# Minibinder variants against a DUF1236 domain-containing protein

The target is a DUF1236 domain-containing protein from Hyphomicrobiales.

Target sequence: MSRSSVRAVPNVNFAVRVGTAIPRSVSLHPLPPAILTVVPAYRGLQFILVGDDIVIIDPDTYEIVDVIPA

Starting minibinder: SEEEIKELLEAVKDIIREQLAKGDPQAHAYAKFLEIAVKEPGKFPVENIKGILKDLLEKYSKEGEKYVRIVDRLSAREFYDLLKDLMEELAQ

Predicted starting complex, target first:
């Protein structure tokens, strides 16, 4: 699959691990509602893409809550 | 029917390719969870994974209502076969 468009954060200056605080300058994206039905624990959380990984972020603390690897 | 399933497969494939090319983060999230469903069958209830596909179709397709009805009629086996075919074609 070819990647040719604007994407969130393909390279980062932080460790992609649960508990890492990320910069407040990073734009977060809301999770689609159907995904919140699948994983209710993600309610109130947002995400970014790092490469092909979905990185779940607490929007209040800007800390990584979960990493869904490629 | 087999014809309806093939039409649905092509529609979903086209949507995902187009939205990923546009850099839509939501499309990436949809695609990832459909991939998880194929790699780890039974991890999530089938109706919840159908819900992800239906949400995607309603969001990105003018014919979403037609496709949602097709998804609702699929057996679990037909649904997972469709997802497997989809993921294989997207990997090309």

All structures here are predicted, and every binding outcome is inferred from them rather than measured.

## Phenylalanine 44 to tryptophan, aspartate 55 to tyrosine

Changing the binder's phenylalanine 44 to tryptophan and aspartate 55 to tyrosine gives a variant that greatly underperforms the starting baseline in silico. Phe44, in a loop, lies against target Val38 and Val39, whereas tryptophan keeps only Val38. In helix 3, Tyr55 adds target Pro33 to the existing Ala34 contact. Binder Tyr30 and Phe33 also gain contacts, but Lys32 loses target Ile68 and its hydrogen bond to the Pro69 backbone. Neither mutation can be blamed individually.

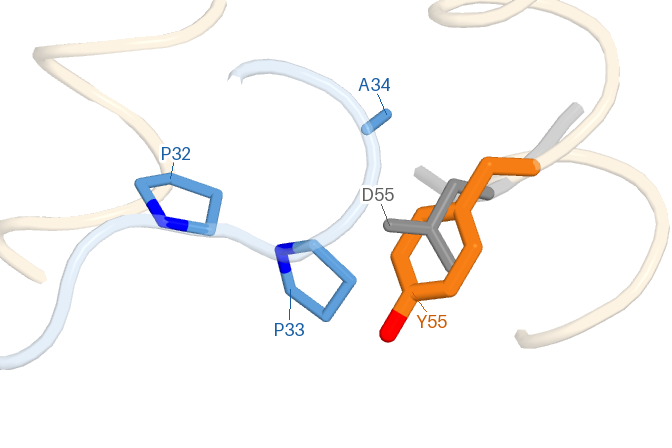
Aspartate 55 to tyrosine, with the old side chain in gray, the new one in orange, and target Pro32, Pro33 and Ala34 in blue. Throughout, dashed lines are the polar contacts of just the one model drawn; only those that persist from model to model count as bonds in the text.

## Isoleucine 52 to asparagine

Mutating isoleucine 52 to asparagine makes the binder underperform by a wide margin in silico. Ile52, in helix 3, rests on target Ala34 and Val38, and with asparagine the binder cannot be placed reliably. A polar amide probably suits these nonpolar side chains poorly.

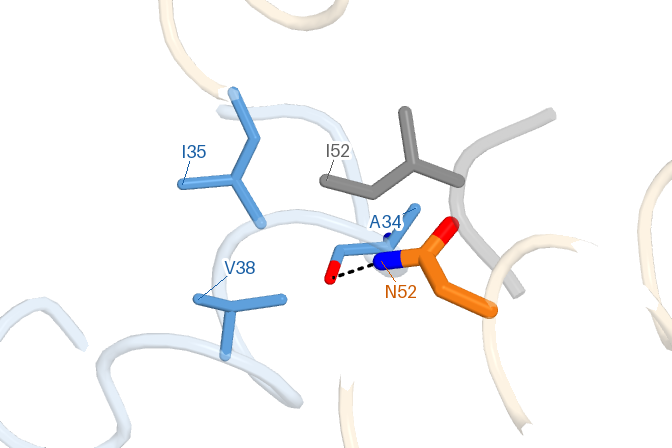
Isoleucine 52 to asparagine, beside target Ala34, Ile35 and Val38.

## Leucine 20 to tryptophan

With leucine 20 changed to tryptophan, the variant matches the baseline in silico, or nearly so. Neither side chain at this helix 1 position touches the target consistently, which may explain the indifference. Leucine stays.

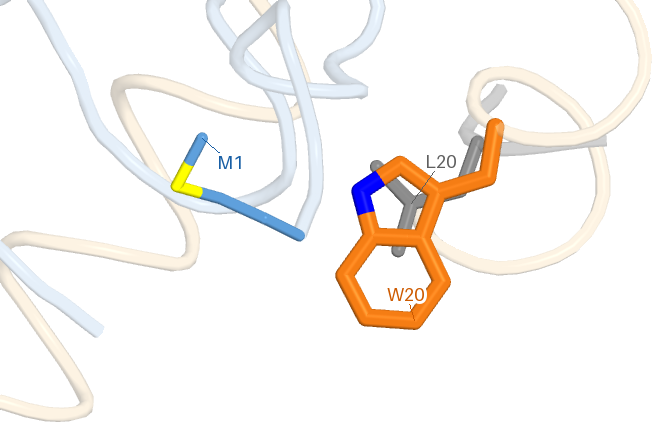
Leucine 20 to tryptophan, shown with target Met1.

## Isoleucine 52 to threonine

The isoleucine 52 to threonine variant underperforms severely in silico. Threonine only grazes target Ala34, Ile35 and Val38, and binder Phe44 loses target Val39. Although branched like isoleucine, threonine is shorter and carries a hydroxyl, which is likely costly to bury against a hydrophobic patch.

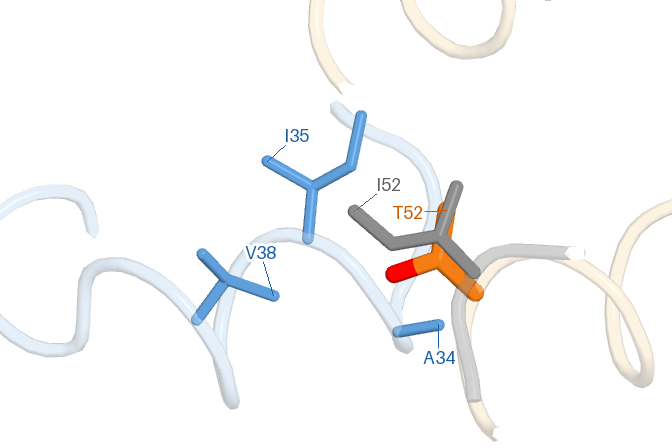
Isoleucine 52 to threonine, near target Ala34, Ile35 and Val38.

## Proline 45 to serine, isoleucine 52 to valine

Together, proline 45 to serine and isoleucine 52 to valine outperform the baseline in silico. Loop position 45 has no stable target contact before or after. Val52 keeps target Ala34 but gives up Val38, while binder Pro25 gains target Leu49. These contacts do not clearly explain the gain, and neither mutation is tested alone. Valine is about the size of threonine, however, which suggests that threonine's problem is polarity. Both mutations enter the baseline.

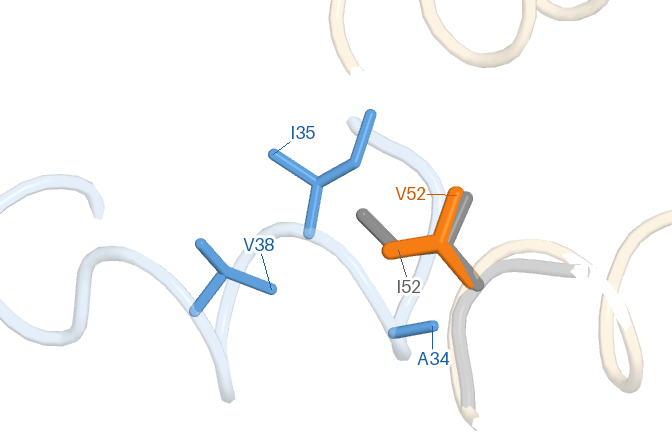
Isoleucine 52 to valine, with target Ala34, Ile35 and Val38.

## Proline 25 to glutamine

Changing proline 25 to glutamine leaves the binder heavily underperforming in silico. Both residues, early in helix 2, contact target His29, Phe47 and Leu49, so the contacts do not account for the drop. Proline's rigid, nonpolar ring may steady the start of the helix or fit this surface better than a flexible amide.

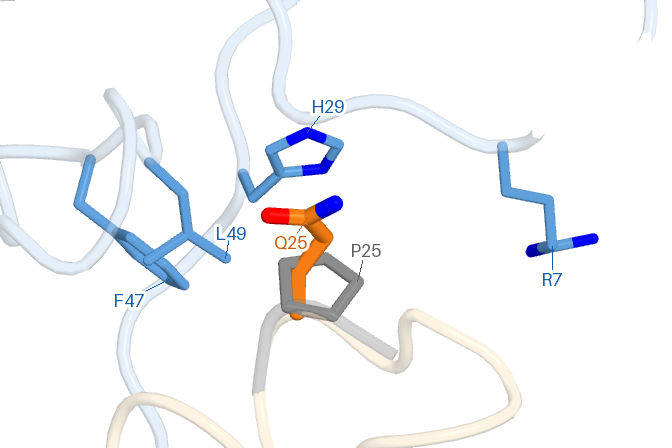
Proline 25 to glutamine, among target Arg7, His29, Phe47 and Leu49.

## Glycine 23 to glutamine, aspartate 55 to isoleucine

The variant combining glycine 23 to glutamine with aspartate 55 to isoleucine underperforms sharply in silico. In the baseline, the backbone of loop residue Gly23 hydrogen-bonds to target Arg7, and Asp55 sits against target Ala34. The variant has no dependable predicted binding mode, so lost loop flexibility and lost charge cannot be told apart as causes.

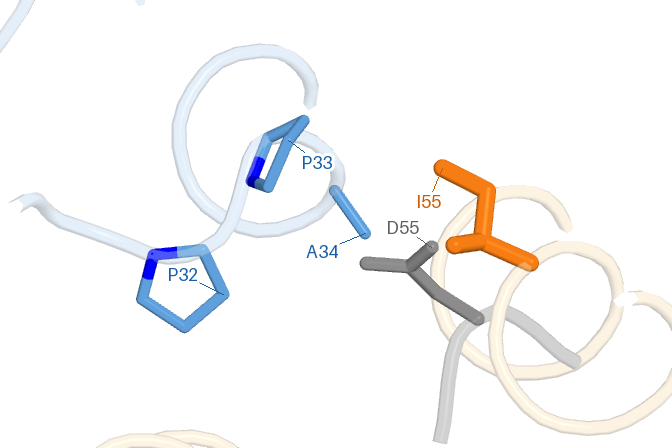
Aspartate 55 to isoleucine, next to target Pro32, Pro33 and Ala34.

## Glycine 23 to tryptophan

On its own, glycine 23 to tryptophan underperforms in silico. The backbone hydrogen bond to target Arg7 gives way to packing against Arg7 and Ala8. Glycine allows backbone angles that other residues disfavor, and the added surface may not repay a strained loop and a lost bond.

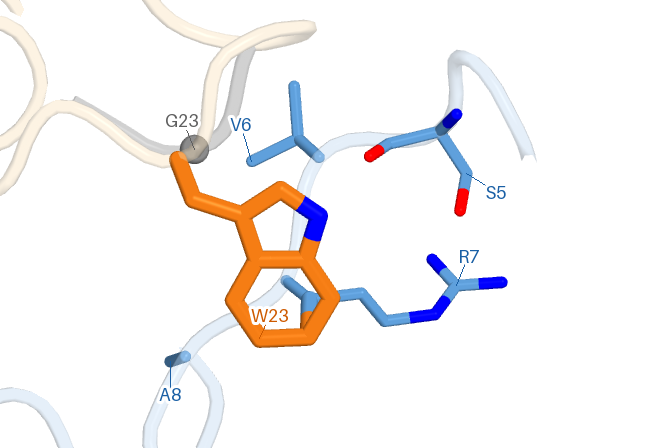
Glycine 23 to tryptophan, alongside target Ser5, Val6, Arg7 and Ala8.

## Glutamine 26 to valine, histidine 28 to serine

Pairing glutamine 26 to valine with histidine 28 to serine, both in helix 2, yields a variant that greatly underperforms in silico. Gln26 hydrogen-bonds to the backbone of target Pro30 and leans on Pro32. Valine's side chain cannot make that bond and only brushes target Pro32 and Phe47, and binder Ala29 also loses Pro32. Ser28 retains histidine's contact with target Leu49. The losses point toward position 26, though its effect is not isolated.

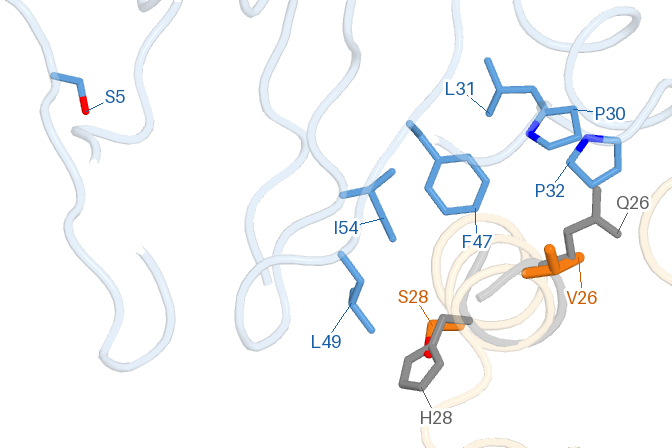
Glutamine 26 to valine and histidine 28 to serine, with target Pro30, Pro32, Phe47 and Leu49.

## Alanine 29 to leucine, asparagine 48 to phenylalanine

In silico, alanine 29 to leucine plus asparagine 48 to phenylalanine underperforms by a large margin. Ala29 in helix 2 meets target Pro32, while Asn48 in helix 3 skims target Thr37 and Val38. With both enlarged, the binder's placement becomes uncertain. Crowding at either site is plausible.

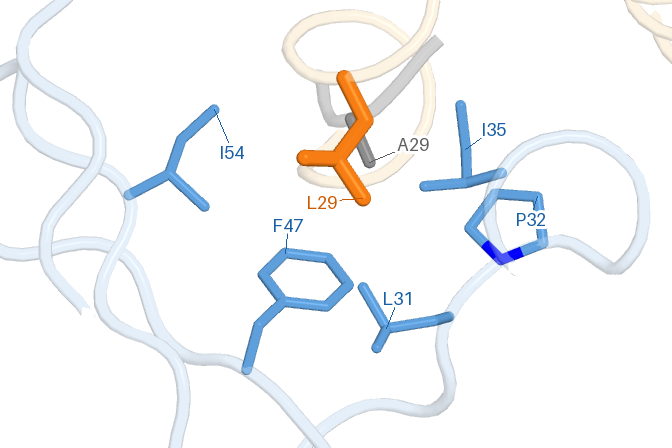
Alanine 29 to leucine, amid target Leu31, Pro32, Ile35, Phe47 and Ile54.

## Phenylalanine 33 to lysine

Switching phenylalanine 33 to lysine causes the binder to underperform drastically in silico. From helix 2, Phe33 reaches target Ile35, Val38, Val39 and Ile68, an entirely hydrophobic group. No trustworthy complex emerges with lysine, probably because it removes the ring's broad packing surface and brings a charge with no partner.

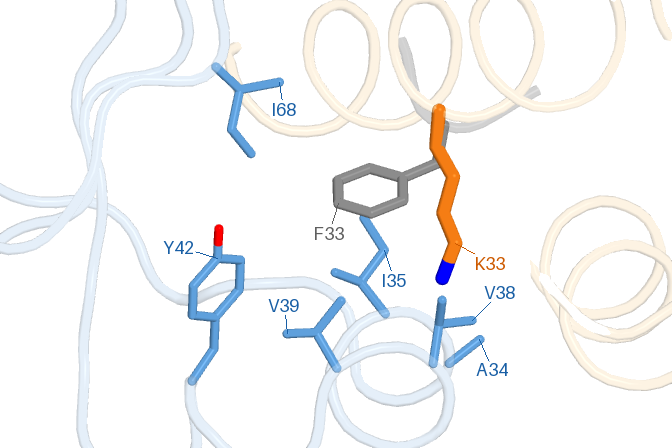
Phenylalanine 33 to lysine, overlaid on the baseline pose near target Ile35, Val38, Val39 and Ile68.

## Valine 52 to phenylalanine, aspartate 55 to arginine

A variant carrying valine 52 to phenylalanine and aspartate 55 to arginine strongly underperforms in silico. Both original residues touch target Ala34, and the prediction no longer settles on a clear binding mode. Extra bulk may hold helix 3 off the target, although the charge reversal could also matter.

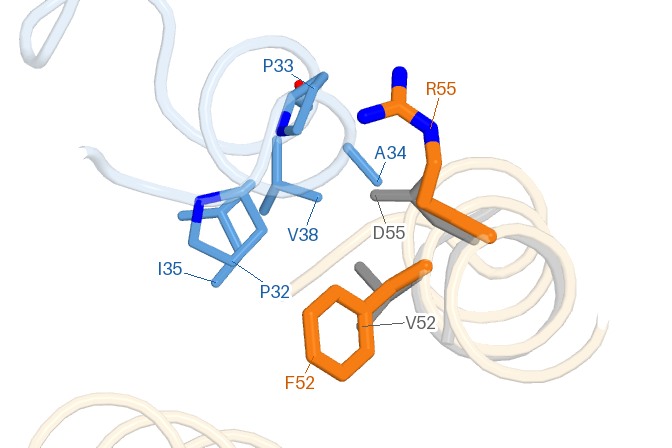
Valine 52 to phenylalanine and aspartate 55 to arginine, overlaid on the baseline pose near target Pro33, Ala34, Ile35 and Val38.

## Phenylalanine 33 to arginine

Mutating phenylalanine 33 to arginine produces a variant that underperforms severely in silico. The ring that lies against target Ile35, Val38, Val39 and Ile68 is gone, and the binder has no reliable placement. Arginine's flat but charged tip is apparently no substitute for an aromatic ring.

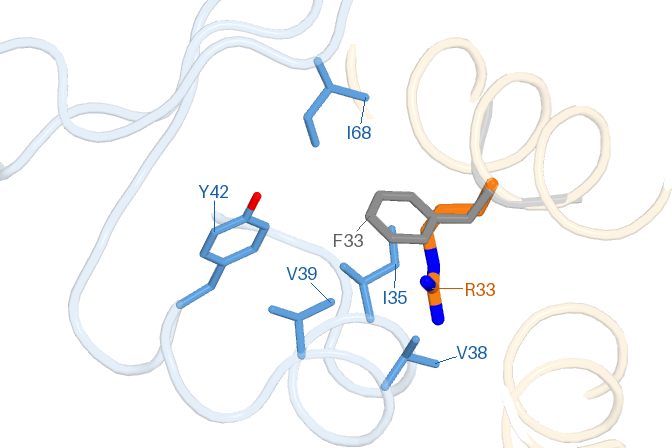
Phenylalanine 33 to arginine, superimposed on the baseline pose with target Ile35, Val38, Val39, Tyr42 and Ile68.

## Lysine 32 to asparagine, isoleucine 36 to methionine

The helix 2 mutations lysine 32 to asparagine and isoleucine 36 to methionine together underperform heavily in silico. Lys32 lies along target Ile54 and Ile68 and hydrogen-bonds to the Pro69 backbone, whereas the shorter asparagine keeps only Ile54. Met36 loses isoleucine's faint contact with target Ile68.

Elsewhere, binder Phe33 loses target Val39 and Ile68, and binder Pro25 loses target Leu49. New contacts from binder Asn48 and Val52 do not compensate. Lysine's reach may be important, but either mutation could contribute.

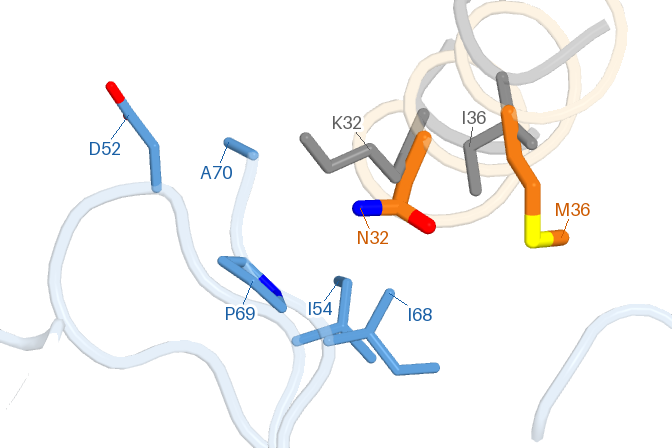
Lysine 32 to asparagine and isoleucine 36 to methionine, beside target Ile54, Ile68 and Pro69.

## Isoleucine 49 to methionine

With isoleucine 49 changed to methionine, the binder outperforms the baseline in silico. Ile49 in helix 3 has no consistent target contact, but methionine reaches target Val38. Its longer, flexible, nonpolar chain probably extends the hydrophobic interface, even though binder Pro25 loses target Leu49. Met49 is carried forward.

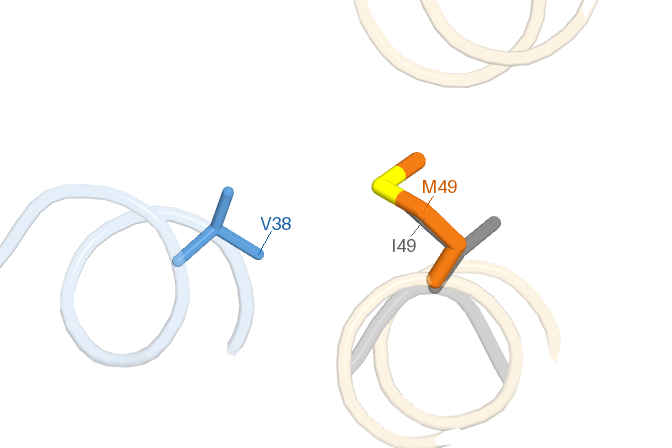
Isoleucine 49 to methionine, shown with target Val38.

## Glutamine 26 to tyrosine

The glutamine 26 to tyrosine variant underperforms in silico. Tyrosine lies against target His29, Pro32 and Phe47 but forfeits the hydrogen bond to the Pro30 backbone. Binder Ala29 also loses target Pro32, and binder Asp55 loses a hydrogen bond to the backbone of target Ala34. Both replacements for Gln26 drop the Pro30 bond, suggesting that it is worth more than extra packing.

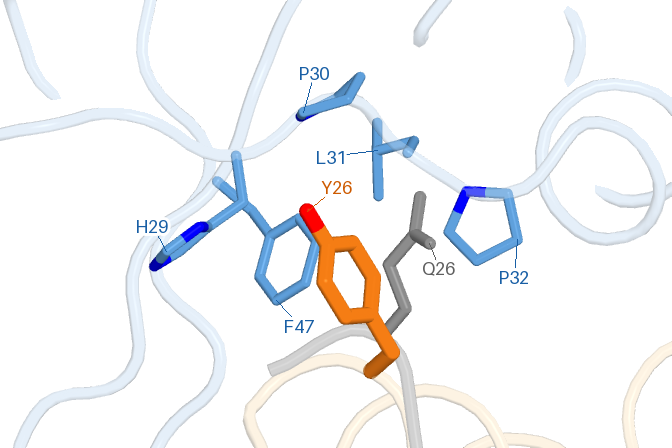
Glutamine 26 to tyrosine, near target His29, Pro30, Pro32 and Phe47.

## Phenylalanine 33 to aspartate, lysine 39 to asparagine

Combining phenylalanine 33 to aspartate with lysine 39 to asparagine makes the binder underperform greatly in silico. No convincing complex is predicted. Lys39, in helix 2, has no lasting target contact, so the likelier cause is a carboxylate facing the hydrophobic target residues around binder Phe33. That would agree with the lysine and arginine variants, although this pair does not isolate it.

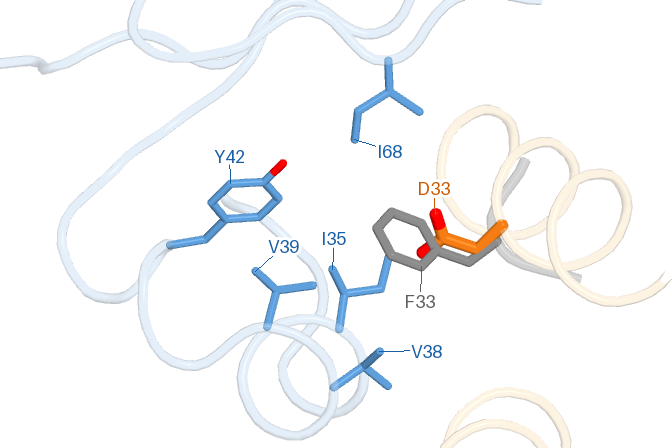
Phenylalanine 33 to aspartate, overlaid on the baseline pose with target Ile35, Val38, Val39 and Ile68.

## Asparagine 48 to histidine

Changing asparagine 48 to histidine leaves the variant roughly level with the baseline in silico. Histidine settles on target Val38, which asparagine only grazes, but binder Met49 loses that same partner. The exchange may cancel out, and Asn48 stays.

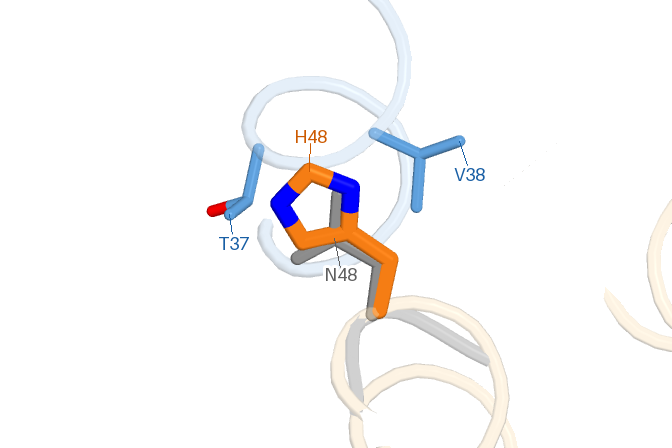
Asparagine 48 to histidine, next to target Thr37 and Val38.

## Alanine 29 to valine

In silico, the alanine 29 to valine variant outperforms the baseline. Alanine touches target Pro32 and Phe47, and valine keeps both while adding Ile35 and Ile54, apparently filling spare hydrophobic space. Binder Pro25 regains target Leu49, binder Gln26 adds target Phe47, and binder Val52 shifts from target Ala34 to Ile35. Leucine may be too large for this space, but it appears only alongside another mutation. Val29 joins the baseline.

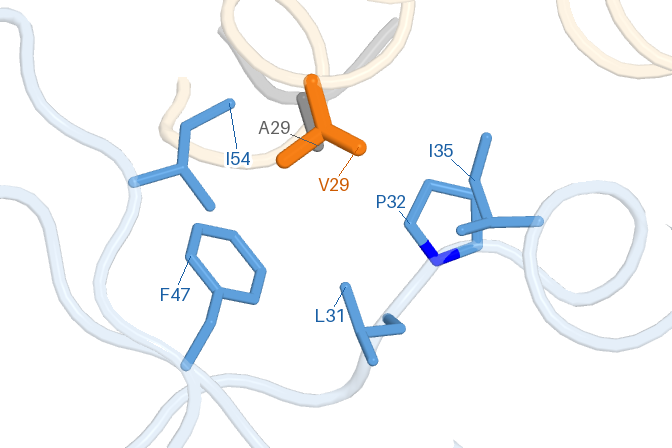
Alanine 29 to valine, amid target Leu31, Pro32, Ile35, Phe47 and Ile54.

## The resulting design

The best design carries alanine 29 to valine, proline 45 to serine, isoleucine 49 to methionine and isoleucine 52 to valine. It far outperforms the starting minibinder in silico, and its interface is predicted with confidence.

Final sequence: SEEEIKELLEAVKDIIREQLAKGDPQAHVYAKFLEIAVKEPGKFSVENMKGVLKDLLEKYSKEGEKYVRIVDRLSAREFYDLLKDLMEELAQ

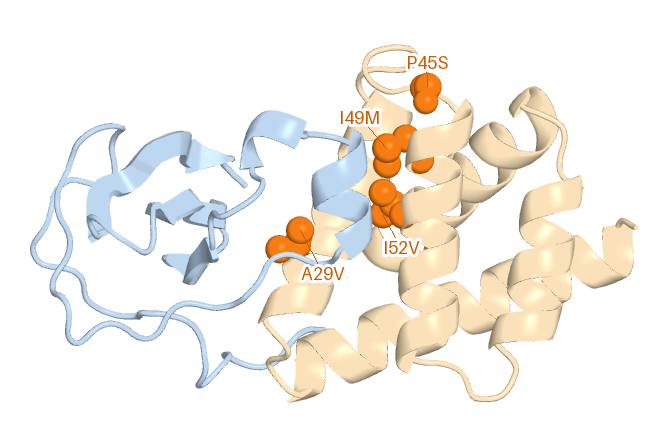
The final complex, with the target in pale blue, the binder in pale orange, and side chains that differ from the start as orange spheres.

## What the target wants from a binder

The predictions favor a closely fitted hydrophobic center on binder helix 2. Phenylalanine at position 33 covers target Ile35, Val38, Val39 and Ile68, while valine at 29 fits among target Pro32, Ile35, Phe47 and Ile54. Proline is preferred to glutamine at 25. Around this center, the favored polar side chains are long enough both to pack and to bond with the target backbone: Gln26 with Pro30, and Lys32 with Pro69.

Along the target helix bearing Ala34, Ile35 and Val38, the predictions favor methionine at binder position 49 and a compact nonpolar residue, valine or isoleucine, at 52. Gly23 is best retained. Keeping Phe44 and Asp55 also looks prudent, though the evidence comes only from paired mutations.

The predictions argue against charge at binder position 33, polar residues at 52, and trading hydrogen bonds for aromatic bulk at 23 or 26. Added size is favored where it reaches nearby nonpolar surface and leaves the Gln26 and Lys32 hydrogen bonds intact.